# Nanobody designs against a Pseudonocardiales bulb-type lectin domain

The binder covered a patch of short strands and neighbouring loops on a bulb-type lectin domain-containing protein from Pseudonocardiales. Glycines and small hydrophobic side chains lined the strands, with charged residues around them. All structures and outcomes here were computed from models of the interface, and none was measured.

Target sequence: MSDTVQSPGSLSGDQRIDSPDGQYHFGVLPDGNLAVGGPNGAEWDADIHDAPGARLDVQADGNLVLYKADGGVRWASNTSGVNAKLVMQDDRNIVLYNGDGAVLWSPNSYNK

Starting nanobody (VHH): EVQLVESGGGLVQAGGSLRLSCVASGITLGNHYMAWYRQPPGNERDWVATIIGSSTSYADSVKGRFTVSRDNAKNTLYLQMNSLEPEDTATYYCWDFDLAIWGQGTLVTVSS

Folding the sequences together gives this model.
Amino acid sequence: MSDTVQSPGSLSGDQRIDSPDGQYHFGVLPDGNLAVGGPNGAEWDADIHDAPGARLDVQADGNLVLYKADGGVRWASNTSGVNAKLVMQDDRNIVLYNGDGAVLWSPNSYNK
Amino acid sequence: EVQLVESGGGLVQAGGSLRLSCVASGITLGNHYMAWYRQPPGNERDWVATIIGSSTSYADSVKGRFTVSRDNAKNTLYLQMNSLEPEDTATYYCWDFDLAIWGQGTLVTVSS
Repeated sequence: MSDTVQSPGSLSGDQRIDSPDGQYHFGVLPDGNLAVGGPNGAEWDADIHDAPGARLDVQADGNLVLYKADGGVRWASNTSGVNAKLVMQDDRNIVLYNGDGAVLWSPNSYNK
Repeated sequence: EVQLVESGGGLVQAGGSLRLSCVASGITLGNHYMAWYRQPPGNERDWVATIIGSSTSYADSVKGRFTVSRDNAKNTLYLQMNSLEPEDTATYYCWDFDLAIWGQGTLVTVSS
């Protein structure tokens, strides 16, 4: 299981990435939701329920975009970068990093 | 061995009701992010309903008629289907996001 989606890359409805220690995972759910889950189930979600069949793209331009099945944009991080990557971390955080290691986006799903 | 097993399908007349069960074995479901899908004859598998924690979401075609719930004491996910229509005819599957597994399916046939 990979912990990372490198740009350009995507996640779709039955795919996920796993933290390195295997405790946490991130994925796109069938209703279009974005979620982080852990050993006891759900840890965080974006509360998106109106985009069934959506795909989350980690774009070459550094934007993170949730596309609906019809091609429309449901959500975007509105970030820019080069060689960005989306990383599921052992601290429960899902983070979009620029290629130089700077944080571009995160919902703050971190361990407390 | 971890498994999801659906049951409760059968033949029912239009306007009738059925309750499907999805029993997990080999693991305690807890707060797992789960969903029901259905596959009509000759068609692709379609999303029906999702449950995360106490939150639920439904496909437009079933909203108001179907209810997803879970009983953690019985390690079971339910789908209550009311006001059934011939278009609801399908094999119904449960799916667990956190385990990345599917059940084997239970057939529902709605006659007019």

Residues are numbered sequentially along each chain, without an antibody numbering scheme. Every change was made to the nanobody. Each design was built on and compared with the best one so far, called the template, and its changes were kept only if it replaced that template.

## 1. D98→I and A100→L

D98→I with A100→L appeared highly detrimental to predicted binding. In CDR3, D98 had hydrogen-bonded to target H25 and, through its backbone, to target R16, which A100 only grazed. The variant could not be placed confidently on the target, so the cause remained unclear.

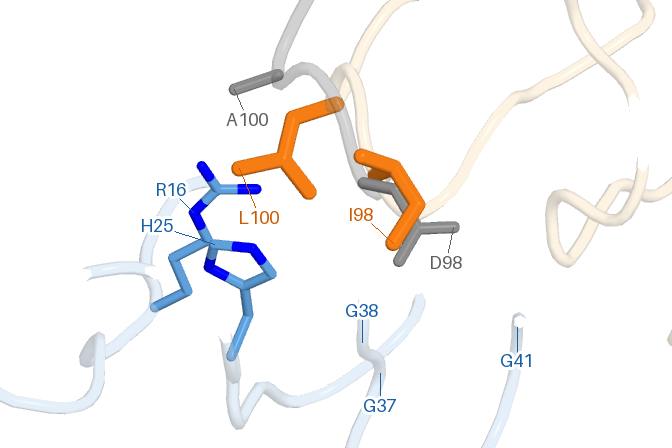
D98→I and A100→L near target R16, H25 and G37, with old side chains in gray, new ones in orange and target residues in blue. In every panel, a dashed line is a polar contact in that particular model; the description keeps to bonds found in a majority of the models.

## 2. T50→I and S57→P

The modelled interface after T50→I and S57→P was plausibly less stable. In CDR2, I50 packed against target D31, which threonine had only brushed. P57 still touched target H49 but, lacking a hydroxyl, lost serine's hydrogen bond to target D31. Binder F97 also lost its backbone bond to target R16, so the disturbance seemed to reach CDR3.

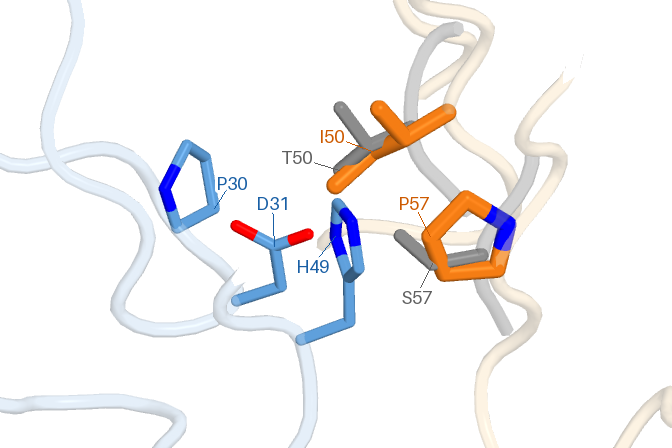
S57→P and T50→I beside target P30, D31 and H49.

## 3. N31→W and D98→S

N31→W with D98→S pushed predicted binding downward. N31 in CDR1 had shared a backbone hydrogen bond with target A42, whereas the bulky tryptophan hardly reached it. S98 made a backbone bond to target H25 but lost the one to target R16. Either loss could have mattered.

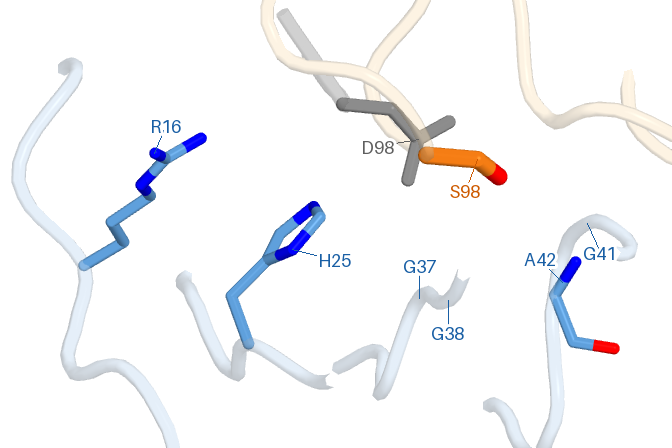
D98→S near target R16, H25 and G37.

## 4. N31→T and Y33→E

For the N31→T, Y33→E variant, predicted binding deteriorated sharply. Binder Y33 had rested on target L29 and A35 and hydrogen-bonded to target N33. No reliable pose emerged, but a carboxylate would probably suit that hydrophobic spot poorly.

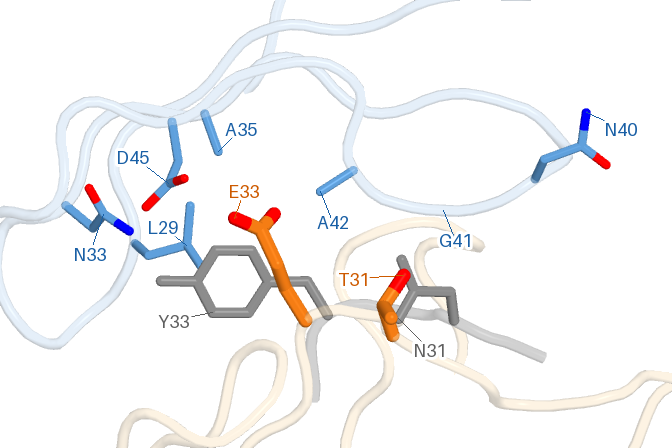
Y33→E and N31→T near target L29, N33, A35 and A42.

## 5. N31→M and F97→T

N31→M with F97→T appeared very harmful to predicted binding, and the pose was uncertain. The F97 ring in CDR3 had lain against target R16, H25, G27 and L29. Glycine leaves room for a flat ring to approach a strand, and threonine was probably too small to cover that space, although the CDR1 change may have contributed.

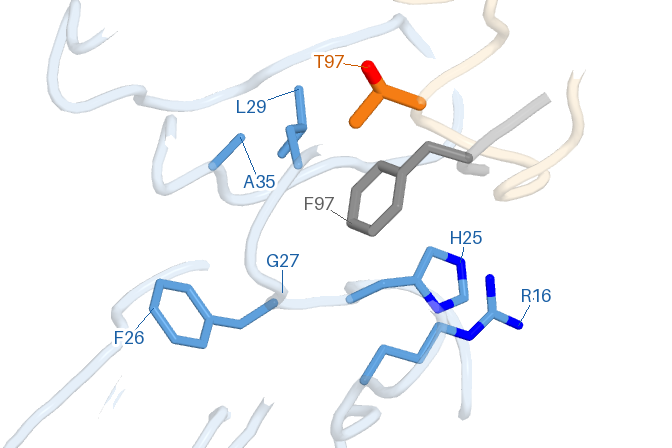
F97→T over target R16, H25, G27 and L29.

## 6. N31→I and D98→E

With N31→I and D98→E, the computed interface was plausibly less stable. The original residues had bonded to target A42 and to target R16 and H25, respectively. Glutamate kept the charge while adding length, but without a trustworthy pose neither change could be singled out.

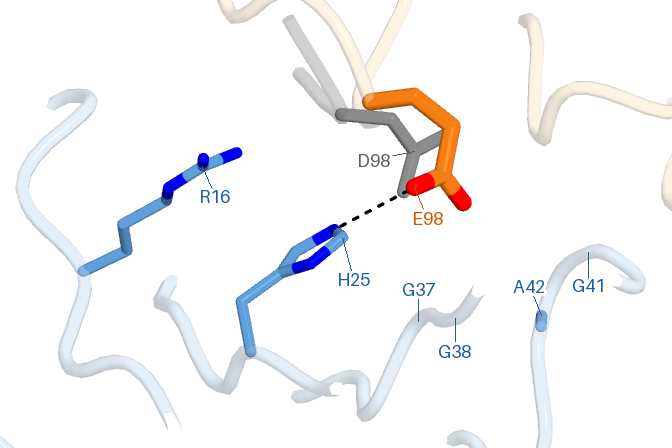
D98→E near target R16, H25 and G38.

## 7. N31→D and I52→D

Basically, N31→D with I52→D left predicted binding where it was, and the template stayed. The new aspartate at 31 lost the backbone bond to target A42. I52 in CDR2 had packed on target A42 and D45; D52 instead hydrogen-bonded to target N33, close to the like charges of target D31 and D45. Binder Y33 traded its bond to target N33 for one to the backbone of target W44. Gains and losses may have cancelled.

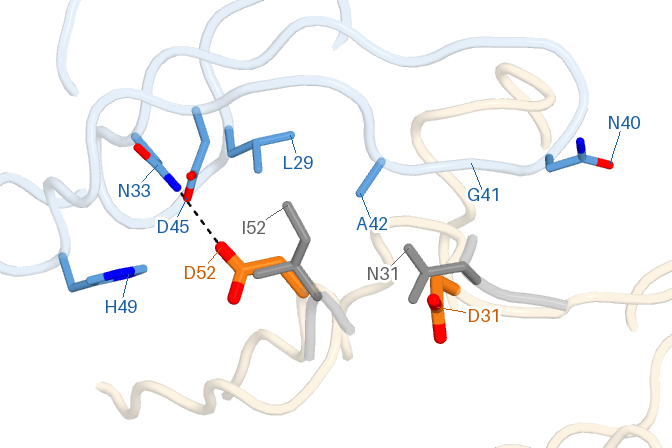
I52→D and N31→D near target N33, A42 and D45.

## 8. Y33→F and A100→Y

For the Y33→F, A100→Y variant, binding was predicted to deteriorate. Phenylalanine kept the ring but lacked the hydroxyl for bonding to target N33, while tyrosine added bulk where A100 had grazed target R16. The placement was too uncertain to explain the result.

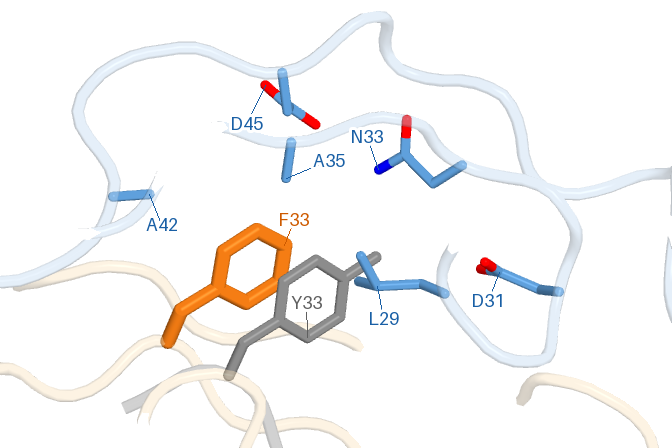
Y33→F beside target L29, N33 and A35.

## 9. Y33→P and L99→Q

Y33→P with L99→Q appeared highly beneficial to predicted binding, and this design became the template. P33 packed on target L29 and A42, giving up tyrosine's contacts with target A35 and N33. Q99, like leucine, scarcely touched target R16. Binder H32 gained contact with target G41, and binder D98 with target G37, while losing its hydrogen bond to target H25. Compact, rigid proline may have let the loops settle closer, though the two changes were never separated.

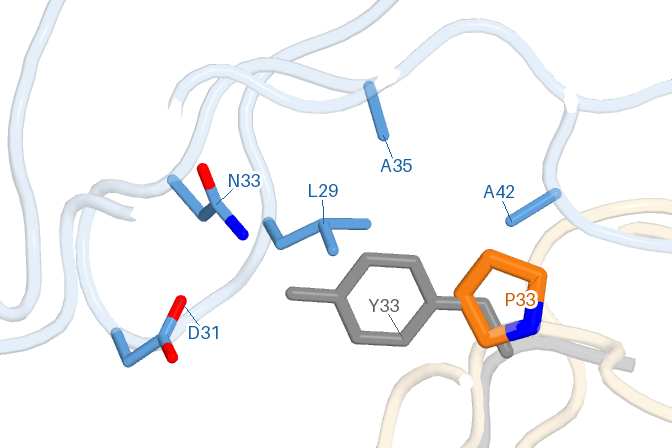
Y33→P beside target L29, N33, A35 and A42.

## 10. D98→V and A100→Y

The modelled interface after D98→V and A100→Y was plausibly more stable, and both changes entered the template. V98 kept the backbone bond to target R16, added one to target H25, and packed on target G37 and G41. Y100 reached target M1 and R16, and binder F97 gained packing on target R16 and G37. Valine's short, branched side chain may have suited this glycine-rich surface. The similar isoleucine had fared badly in design 1, but with a different template and partner change.

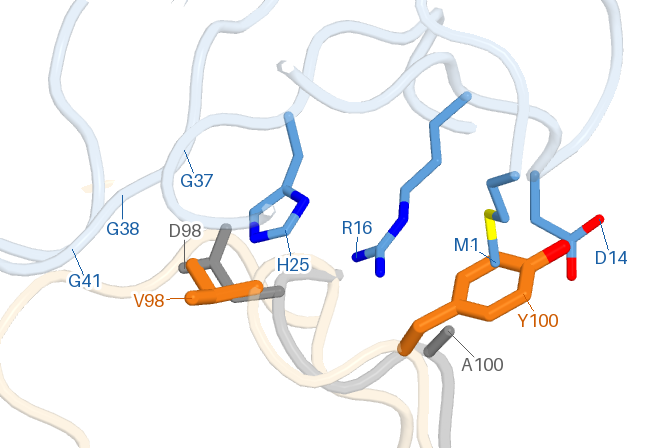
D98→V and A100→Y near target M1, R16, H25, G37 and G41.

## 11. P33→R and T50→N

P33→R with T50→N pushed predicted binding far downward, leaving no dependable pose. P33 had sat against target L29 and A42, and T50 against target D31. A long, charged arginine probably fitted poorly where proline had been, though asparagine could have shared the blame.

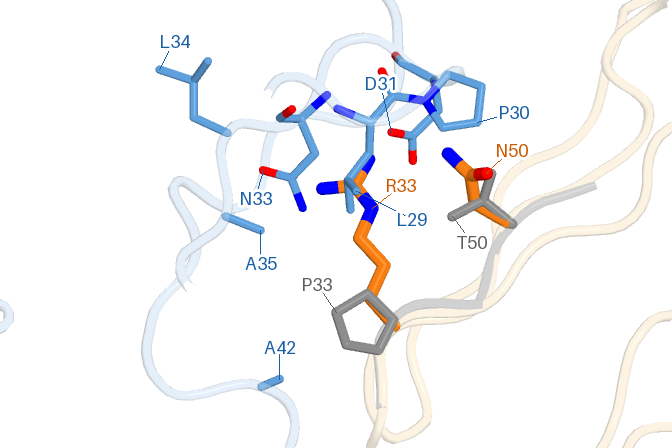
P33→R and T50→N near target L29, D31 and A42, with the variant laid onto the earlier design's pose.

## 12. S55→T and Y100→S

For the S55→T, Y100→S variant, predicted binding improved, making it the new template. In CDR2, S55 had only skimmed target D47 and H49, whereas threonine, with its extra methyl group, packed on H49. S100 gave up tyrosine's packing on target M1 and R16, which suggested that those contacts were dispensable.

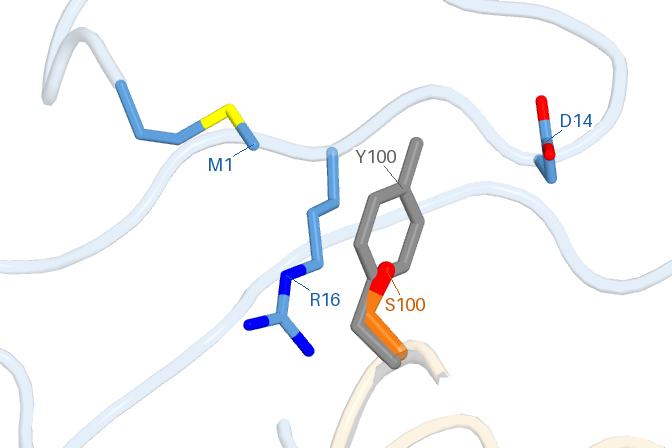
Y100→S near target M1, D14 and R16.

## 13. T50→E and W95→R

T50→E with W95→R appeared strongly detrimental to predicted binding. W95 in CDR3 had covered target L29 and P30, and T50 had touched target D31. No convincing pose was found, but an acid next to an aspartate and a charge on a hydrophobic patch were both plausible liabilities.

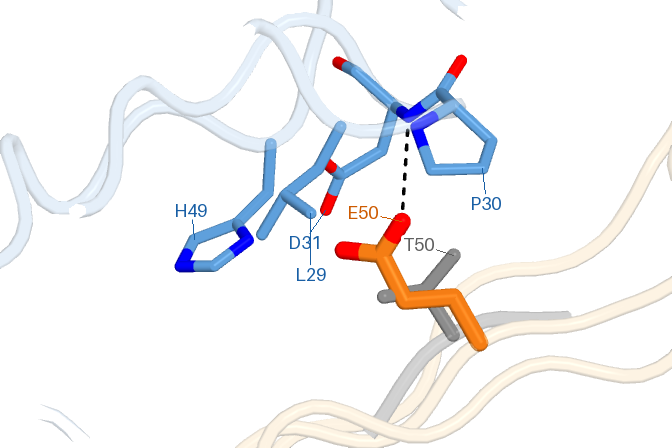
T50→E near target L29, P30 and D31.

## 14. P33→L and F97→L

After P33→L and F97→L, the modelled interface was plausibly much less stable, and the pose was unresolved. In the template, F97 spanned target R16, H25, F26, G27, L29, A35 and G37. Leucine stayed hydrophobic but probably could not match that broad, flat contact. The other leucine may have crowded target L29 and A42, where proline had fitted.

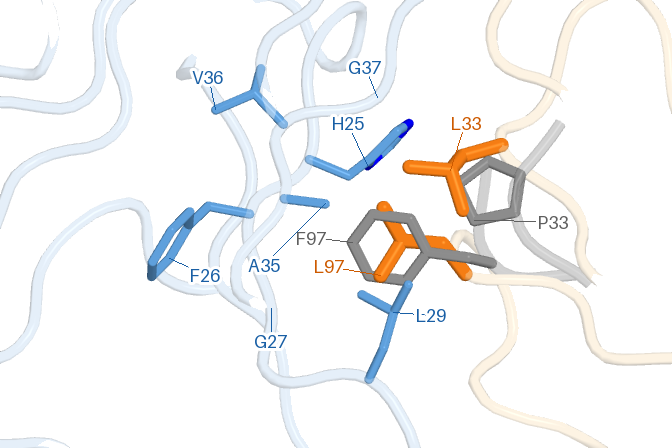
F97→L and P33→L near target H25, G27, L29 and A35.

## 15. I52→R and S57→A

I52→R with S57→A drove predicted binding steeply downward. I52 had packed on target A42 and D45, and alanine removed the hydroxyl with which S57 bonded to target D31. Arginine might have been expected to suit these acidic neighbours, but no credible pose showed such a pairing.

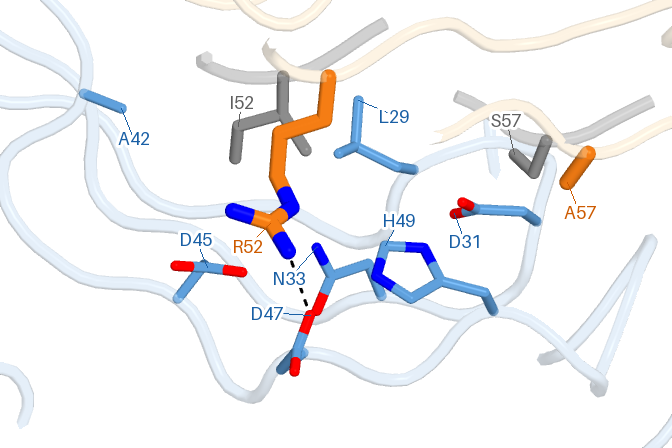
I52→R and S57→A near target D31, A42 and D45.

## 16. S57→N and F97→I

For the S57→N, F97→I variant, binding was expected to deteriorate greatly, and the model could not settle on a pose. Asparagine can donate hydrogen bonds but may have been too large for serine's place against target D31. Isoleucine again removed the flat ring over target G27 and its neighbours.

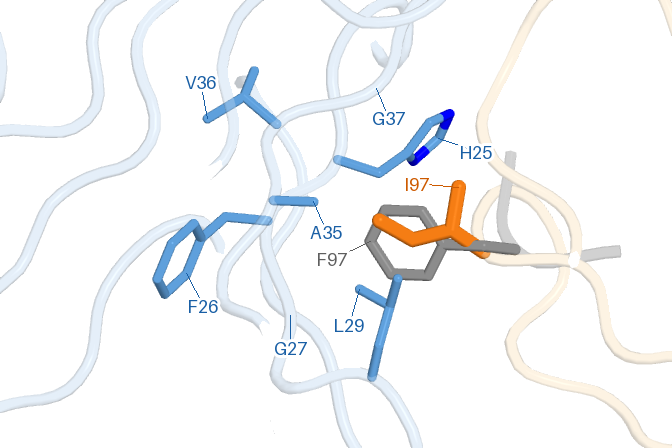
F97→I over target H25, G27, L29 and A35.

## 17. T50→R and W95→K

T50→R with W95→K appeared very damaging to predicted binding. Arginine offered a charge opposite to target D31 but was much longer than the threonine that had packed there. Lysine removed the aromatic cover over target L29 and P30. With the pose in doubt, both explanations remained inferences.

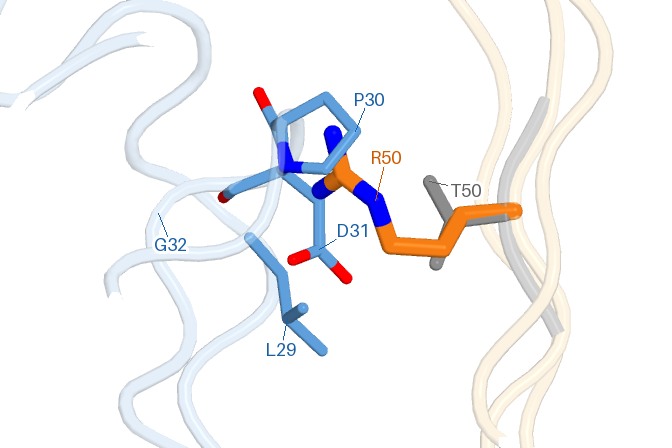
T50→R near target P30 and D31, with the variant laid onto the earlier design's pose.

## What the predictions favored

Design 12 was the best overall, with a confidently modelled interface and far better predicted binding than the start. It carried Y33→P, S55→T, D98→V, L99→Q and A100→S.

Final nanobody: EVQLVESGGGLVQAGGSLRLSCVASGITLGNHPMAWYRQPPGNERDWVATIIGSTTSYADSVKGRFTVSRDNAKNTLYLQMNSLEPEDTATYYCWDFVQSIWGQGTLVTVSS

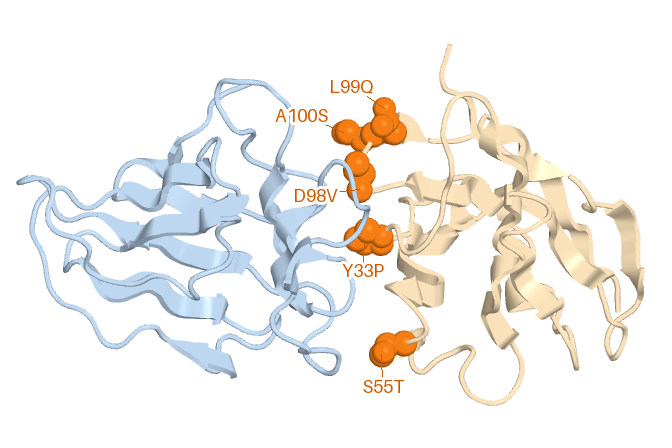
The whole final complex, with the target in pale blue, the binder in pale orange and side chains that differ from the start as orange spheres.

Because changes always came in pairs, the preferences at single positions were inferred. The predictions favored aromatic cover at the centre, with binder F97 over the strands around target G27, and binder W95 on target L29 and P30. Binder framework residues Y37 and W47 added packing on target P30. Beside these, compact side chains did best: binder P33 against target L29 and A42, and binder V98 against target G37 and G41. The backbone of CDR3 supplied hydrogen bonds to target R16 and H25.

CDR2 favored small hydroxyl-bearing residues, with binder T50 and S57 at target D31 and binder T55 on target H49. Binder N31 and I52 held target A42, although aspartates at both were tolerated together. Binder positions 99 and 100 needed little contact.

The predictions argued against replacing the rings at binder positions 95 and 97, putting a charge at 33, enlarging 50, or removing serine at 57. Designs that placed arginine near the target's acidic residues also fared badly, so close fit seemed a better guide than opposite charge alone.